Researcher: The target is the putative HTH-type transcriptional regulator YgaV from Corynebacterium: MRPPLQRQSPPAAKPQCCPLADEALSQEDLNHYAHIFKALGDPNRLSIISRIAADGCRKVTAADLQCFTGTSQATVSHHLAKLQEAGLLHAEREGRTLRYSVVPEVFAQLRTILAIGSFGEG

The starting design is a 65-residue minibinder: MSEELKKFIRRLKKRARRLAILLGKSPEKVVKVIEKEVKQARENGGSEEFQEFMGQLAMVAQLLQ

In silico complex, binder last:
């Protein structure tokens, strides 16, 4: 279990030369985000994330997403496995079925990282 | 779609084009994915904040390809 990456917004008094809060991302953190963004580079996986995450904490099955994506069950299951391997989805077994949900801590980390990258916006 | 969201997406696409050029990526491909994901986020019932988030996520994910 990986604790959430905690990023403090820079105080207004901090120089802009170090906008990533008090400390730089560790090498482990950089590898973590590189792995996540590699998984999200596939537009199908990005669309699956969008569907699951838009509604909050809903749990979905591959069958639910097959209807949404219009692709084969094997293709959907492959994408779900890749997203789970990247830590973006959690899978729980309920009977004979896997149910997937977003991992909220990872999305909070992504929101923080994306917000830091928007310094200088007007 | 609110005017604030329209401005955000317009600025995001402009930034994405510039970054794509600097990184040797296709600006058109990156922008098309941004537009697709913002539209899908809206069609999935996502808040405007979620639509902005998905647009940003799409940009970064595509640029790191």
């Amino acid at each position: 279990m990986r604790p959430p990456l905690q990023r403090q917004s820079p105080p207004a008094a901090k120089p802009q030369c170090c906008p990533l809060a008090d400390e730089a991302l560790s090498q482990e953190d950089l590898n973590h985000y590189a792995h996540i963004f590699k998984a999200l580079g596939d537009p199908n996986r990005l669309s699956i994330i969008s569907r699951i995450a838009a509604d909050g904490c809903r749990k979905v099955t591959a069958a639910d997403l097959q209807c949404f994506t219009g692709t084969s069950q094997a293709t959907v299951s492959h994408h779900l496995a890749k997203l789970q391997e990247a830590g973006l989805l959690h899978a729980e077994r309920e009977g004979r079925t896997l149910r997937y949900s977003v991992v909220p801590e990872v999305f909070a980390q992504l929101r923080t990282i994306l917000a830091i990258g928007s310094f200088g916006e007007g | 779609m609110s005017e604030e969201l329209k401005k955000f997406i317009r600025r995001l696409k402009k930034r994405a084009r510039r970054l794509a050029i600097l990184l040797g990526k296709s600006p058109e491909k990156v922008v098309k994915v941004i537009e697709k994901e913002v539209k899908q986020a809206r069609e999935n019932g996502g808040s405007e904040e979620f639509q902005e988030f998905m647009g940003q996520l799409a940009m970064v994910a595509q640029l790191l390809q």

Where do they meet?

Modeller: The binder's third helix lies along a largely hydrophobic surface that includes the target's F37, L40, L46, F107, L110 and L114. Its second helix meets a more polar edge at the target's S47, S50 and R51. All structures and binding effects here are computed, not measured. Each trial makes one substitution in the parent, the best design so far.

Researcher: Is L57->M worth making in the binder?

Modeller: Probably not; binding is predicted to fall sharply. From helix 3, L57 rests against the target's F37, L40, L46 and L114. Methionine reaches only L40 and L110, and a new contact between binder Q56 and target F119 does not compensate. Leucine's branched shape seems to fit better.

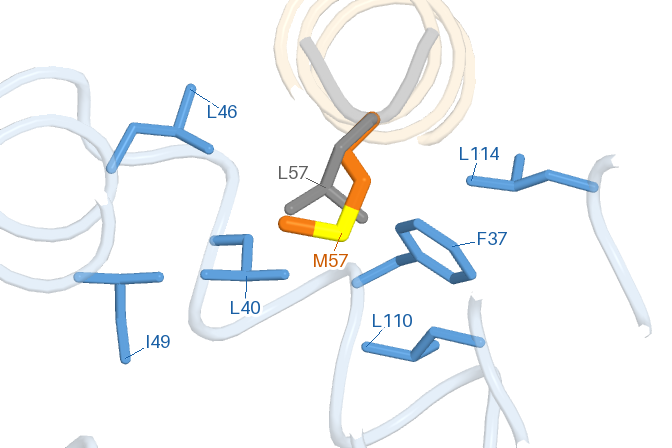
L57->M beside the target's F37, L40, L46 and L114, with the old side chain gray, the new one orange and target residues blue. Here and below, any dashes link polar atoms that lie close in one sampled model; the text follows the consensus of the predictions, so the two can differ.

Researcher: In which direction does A61->K push binding?

Modeller: Steeply downward, by prediction. A61, on helix 3, sits against the target's L40, while the lysine variant cannot be placed reliably. A long, charged side chain probably cannot fit where a methyl group does.

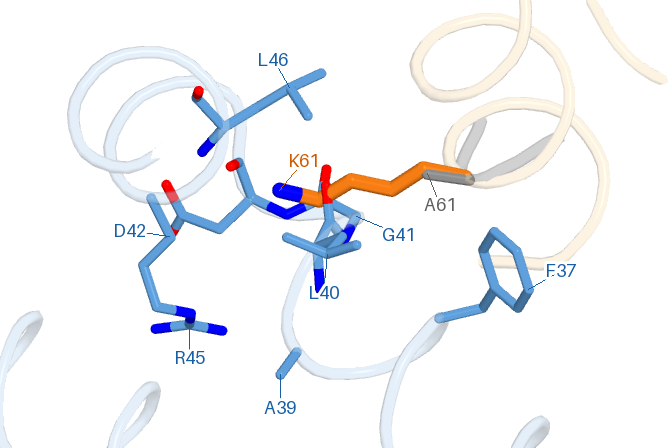
A61->K laid onto the parent's pose, near the target's L40 and G41.

Researcher: Does E49->L leave binding intact?

Modeller: No, it is predicted to impair binding severely. E49, on helix 3, only grazes the target's R111, yet leucine leaves the binding mode uncertain. Lost charge attraction may contribute, but so faint a contact hardly explains the drop.

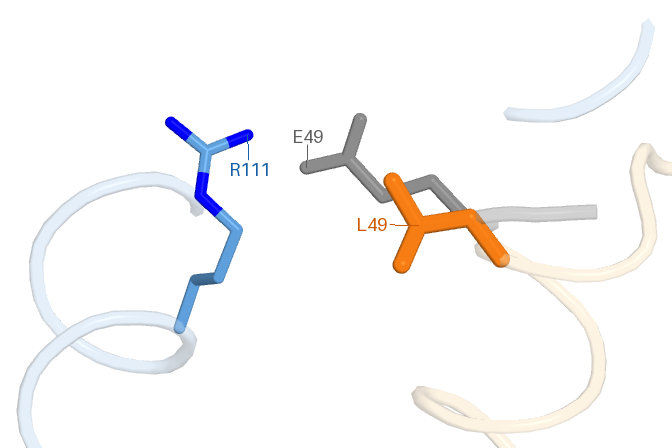
E49->L beside the target's R111.

Researcher: I'm thinking about G46->L. Worth it?

Modeller: Probably not; a large loss is predicted. This loop glycine just brushes the target's A54. Leucine contacts both A53 and A54 there, but binder N44 loses its hold on target S50 and R51, and binder F50 separates from target S50. The loop may need glycine's backbone freedom to position its neighbours.

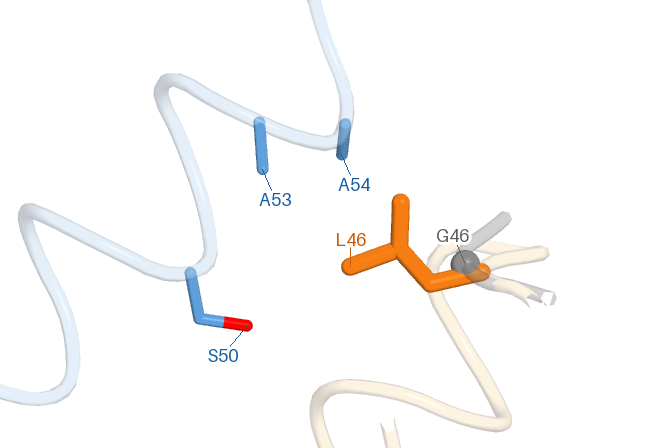
G46->L with the target's S50, A53 and A54.

Researcher: Which way does E37->I move binding?

Modeller: Upward in the predictions, making this the new parent. On helix 2, glutamate touches the target's L46 and hydrogen-bonds to its S47; isoleucine lies against both. Binder V33 also gains contact with target P43, although binder N44 loses its hydrogen bond to target S50. Nonpolar packing beside L46 apparently outweighs the lost bonds.

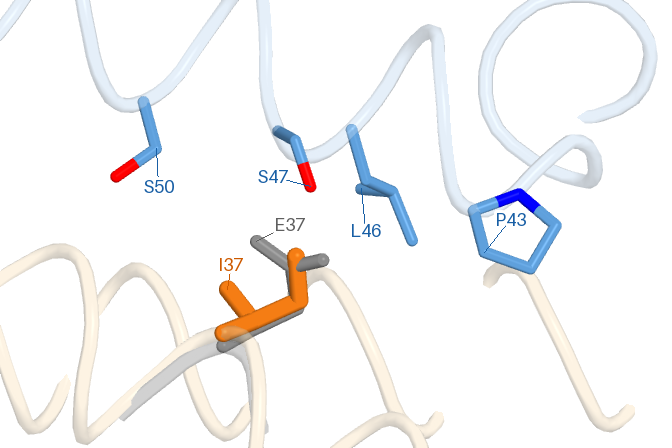
E37->I with the target's P43, L46 and S47.

Researcher: Does binding survive A58->Y?

Modeller: No, predicted binding is much weaker. A58, on helix 3, sits at the fringe of the target's L46, and with tyrosine no dependable complex emerges. The ring probably needs more room than is available.

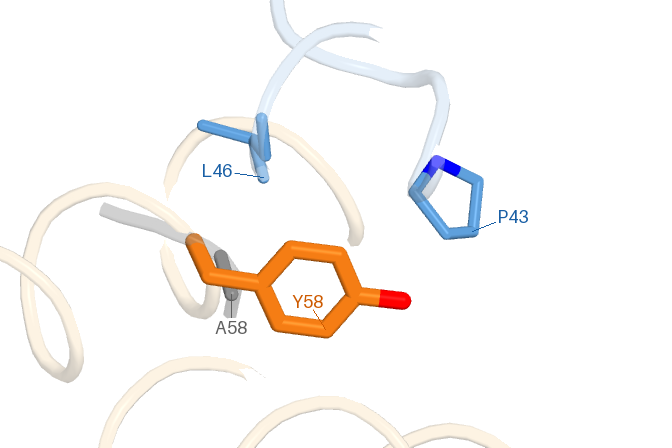
A58->Y near the target's P43 and L46.

Researcher: Would Q62->M be worthwhile?

Modeller: Probably, yes. A gain in binding is predicted, and M62 joins I37 in the parent. On helix 3, glutamine hydrogen-bonds to the backbone of the target's G41, whereas methionine lies across G41, P43 and L46. Binder M54 and A58 also gain contacts with target I49 and L46, respectively. A flexible, nonpolar chain seems to cover this patch better.

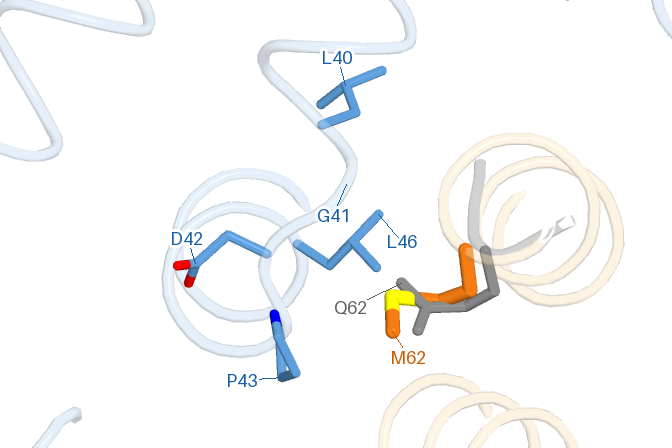
Q62->M with the target's G41, P43 and L46.

Researcher: Where does F53->N send binding?

Modeller: Far downward, according to the prediction. F53 projects from helix 3 onto the target's F107, L110, R111 and L114, and asparagine only skims the last two. Binder N44, M54 and L57 each lose a contact too, suggesting that the ring helps seat the wider interface.

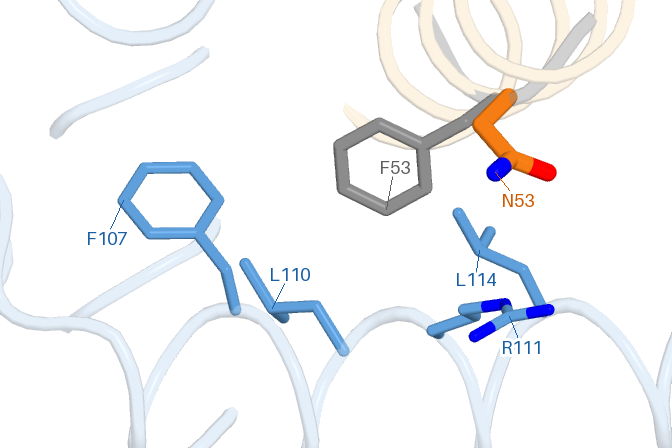
F53->N among the target's F107, L110, R111 and L114.

Researcher: Is binding preserved with A58->Q?

Modeller: No, it is expected to suffer badly. In this parent A58 nestles against the target's L46, while the glutamine variant has no convincing placement. With tyrosine also unfavorable, size is the likely shared problem.

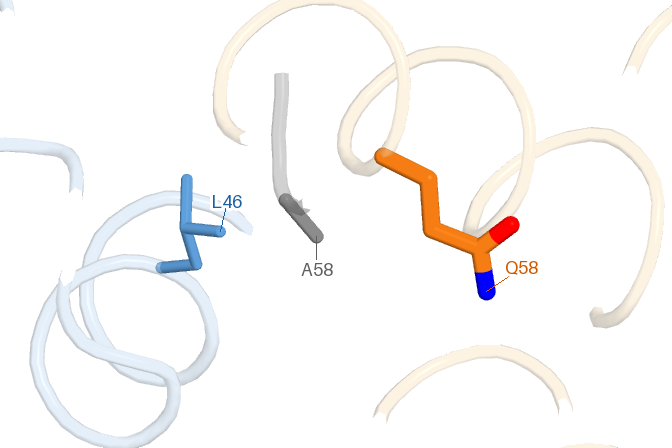
A58->Q beside the target's L46.

Researcher: Is there a case for F53->A?

Modeller: Probably not; predicted binding drops steeply. Alanine keeps no lasting contact with the target's F107, L110, R111 or L114. Since it is nonpolar and fares poorly like asparagine, the missing bulk of the ring probably explains both results.

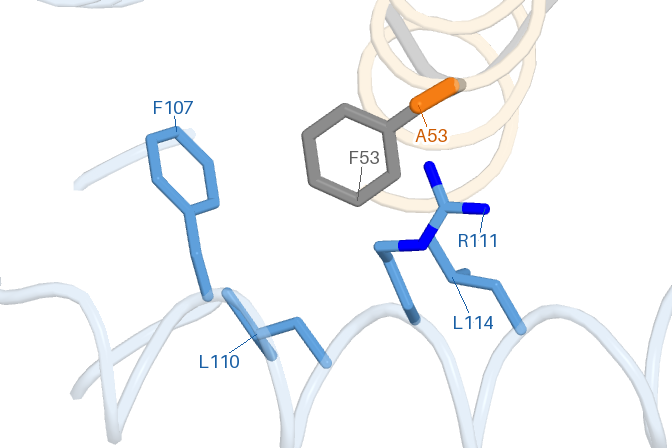
F53->A with the target's F107, L110, R111 and L114.

Researcher: In which direction does N44->L take binding?

Modeller: Upward, as modelled, so the parent now carries I37, M62 and L44. On helix 2, asparagine by now contacts only the target's R51; leucine adds its A54 and F68, plausibly covering more nonpolar surface. Elsewhere, binder Q40 reaches target F68, and binder R15 rests on target F119 and hydrogen-bonds to its backbone.

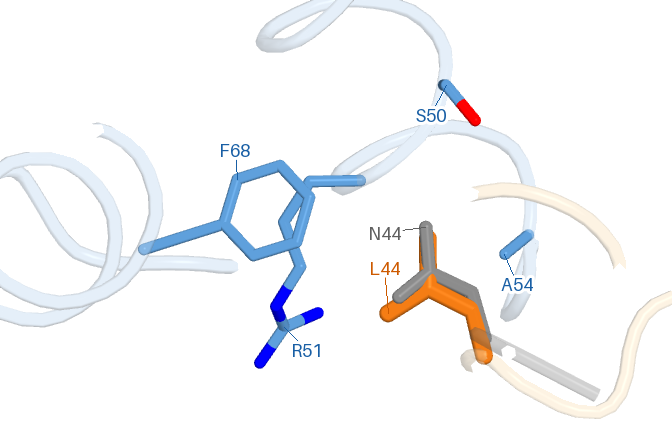
N44->L with the target's R51, A54 and F68.

Researcher: Does L44->V leave binding intact?

Modeller: Yes, predicted binding is essentially untouched, and the parent keeps leucine. The shorter valine retains the target's R51 but loses its A54 and F68, while binder Q40 gains packing against target S47. Those two leucine contacts appear dispensable.

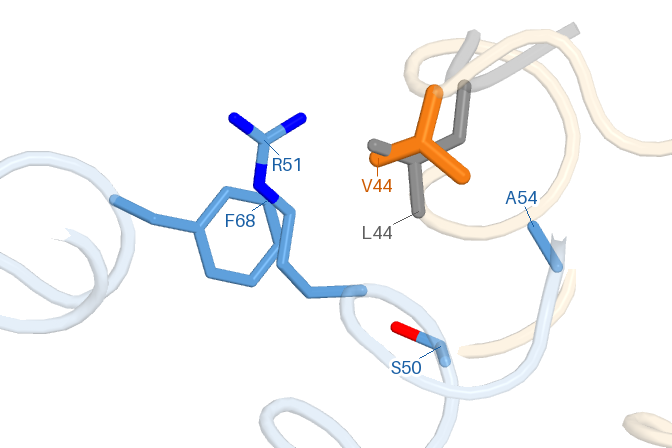
L44->V near the target's R51, A54 and F68.

Researcher: What about L57->E? Worth it?

Modeller: Probably not; a major loss of binding is expected. L57 now touches the target's F37, L40, L46, L110 and L114, and glutamate yields no trustworthy arrangement. Burying a charge among those hydrophobic side chains is likely to be costly.

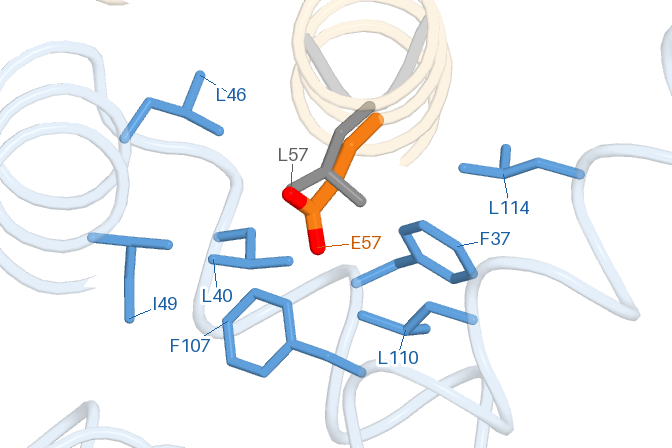
L57->E among the target's F37, L40, L46, L110 and L114.

Researcher: Which way does M54->Q push binding?

Modeller: Strongly downward in the predictions. M54, on helix 3, lies against the target's I49 and S50; with glutamine, the binder's position becomes uncertain. The side chains are similar in length, which points to the polar amide as the difficulty.

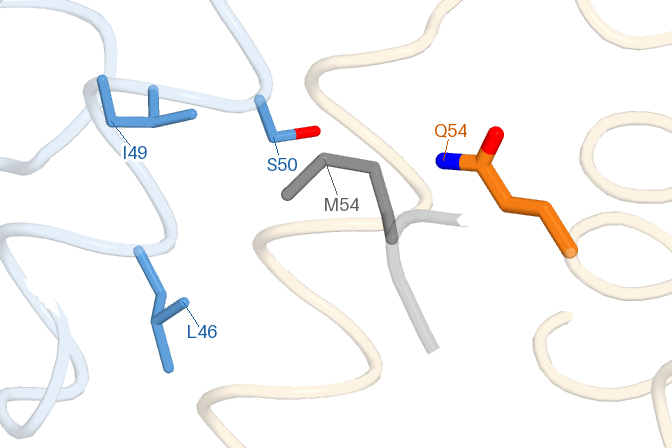
M54->Q laid onto the parent's pose, beside the target's L46, I49 and S50.

Researcher: Does binding hold up with L57->F?

Modeller: No, computed binding is greatly impaired. Leucine fits among the target's F37, L40, L46, L110 and L114, but phenylalanine gives no reliable fit. Together with the methionine result, this suggests that shape matters here as well as hydrophobicity.

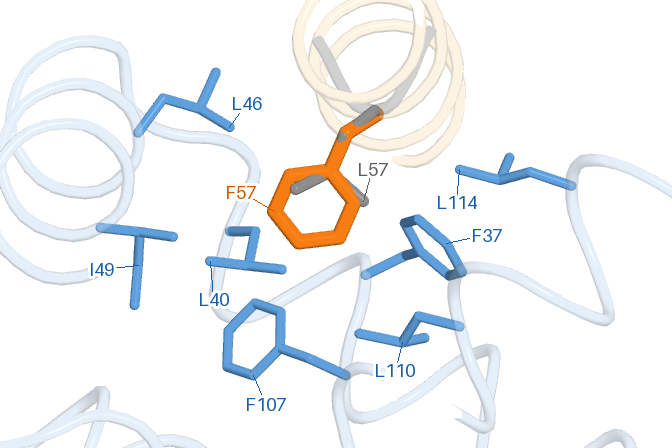
L57->F with the target's F37, L40, L46, L110 and L114.

Researcher: Would L44->F pay off?

Modeller: Not for binding; little change is expected, so leucine stays. Phenylalanine keeps the target's R51 and F68 and trades its A54 for S50. Target F119 loses its hydrogen bond from binder R15 and its contact with binder M59. Position 44 seems to accept nonpolar side chains of quite different sizes.

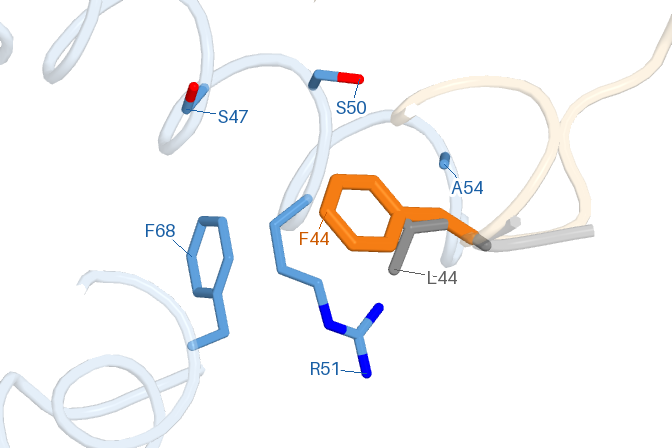
L44->F near the target's S50, R51, A54 and F68.

Researcher: Where does R11->D move binding?

Modeller: Nowhere much; it is predicted to stay put, and the parent is unchanged. Neither side chain at this helix 1 position stays in contact with the target. Binder R15 and M59 both let go of target F119, so those contacts probably contribute little.

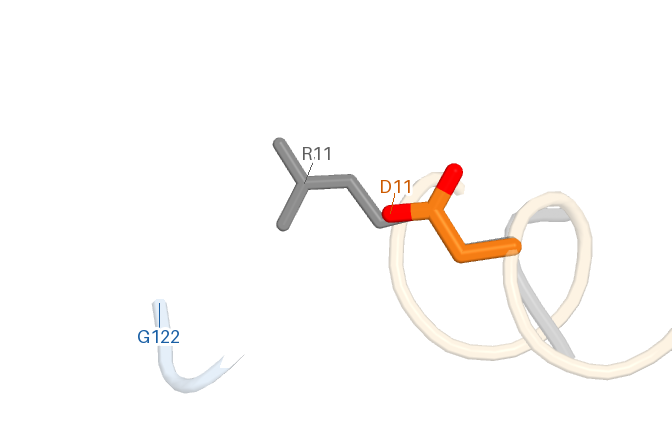
R11->D with the target's G122.

Researcher: Does going back with M62->Q leave binding intact?

Modeller: No, predicted binding falls a long way. Methionine covers the target's G41, P43 and L46, and restoring glutamine leaves the complex poorly defined. That supports a preference for nonpolar packing here, though the contacts don't explain so severe an effect when earlier parents carry glutamine.

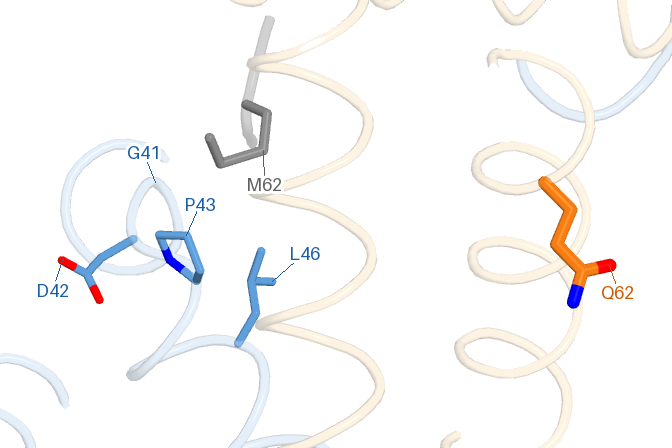
M62->Q laid onto the parent's pose, by the target's G41, P43 and L46.

Researcher: Which design is best overall?

Modeller: The one combining E37->I, Q62->M and N44->L. It is predicted to bind far better than the starting design, and its interface is modelled with confidence.

Its sequence is: MSEELKKFIRRLKKRARRLAILLGKSPEKVVKVIEKIVKQARELGGSEEFQEFMGQLAMVAMLLQ

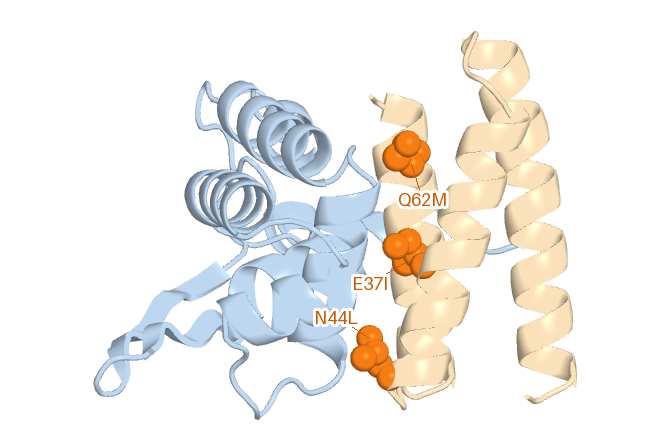
The whole final complex, with the target pale blue, the binder pale orange and the substituted side chains I37, L44 and M62 as orange spheres.

Researcher: What does this target want from a binder?

Modeller: The predictions favor a closely fitted hydrophobic face on the binder's helix 3. That means a large ring at 53 against the target's F107, L110, R111 and L114, leucine at 57 among its F37, L40 and L46, and methionine at 54 beside its I49. Small alanines suit binder positions 58 and 61.

Around that core, they favor nonpolar side chains: isoleucine at 37 and methionine at 62, both reaching the target's L46, and leucine at 44 by its R51, where valine or phenylalanine does about as well.

They argue against shrinking binder F53, making 54 or 62 polar, changing the shape or charge of L57, or enlarging 58 or 61. Added hydrophobicity does not help everywhere, either. Binder G46 and E49 scarcely meet the target, yet leucine at either position is predicted to weaken binding greatly, so both are best kept.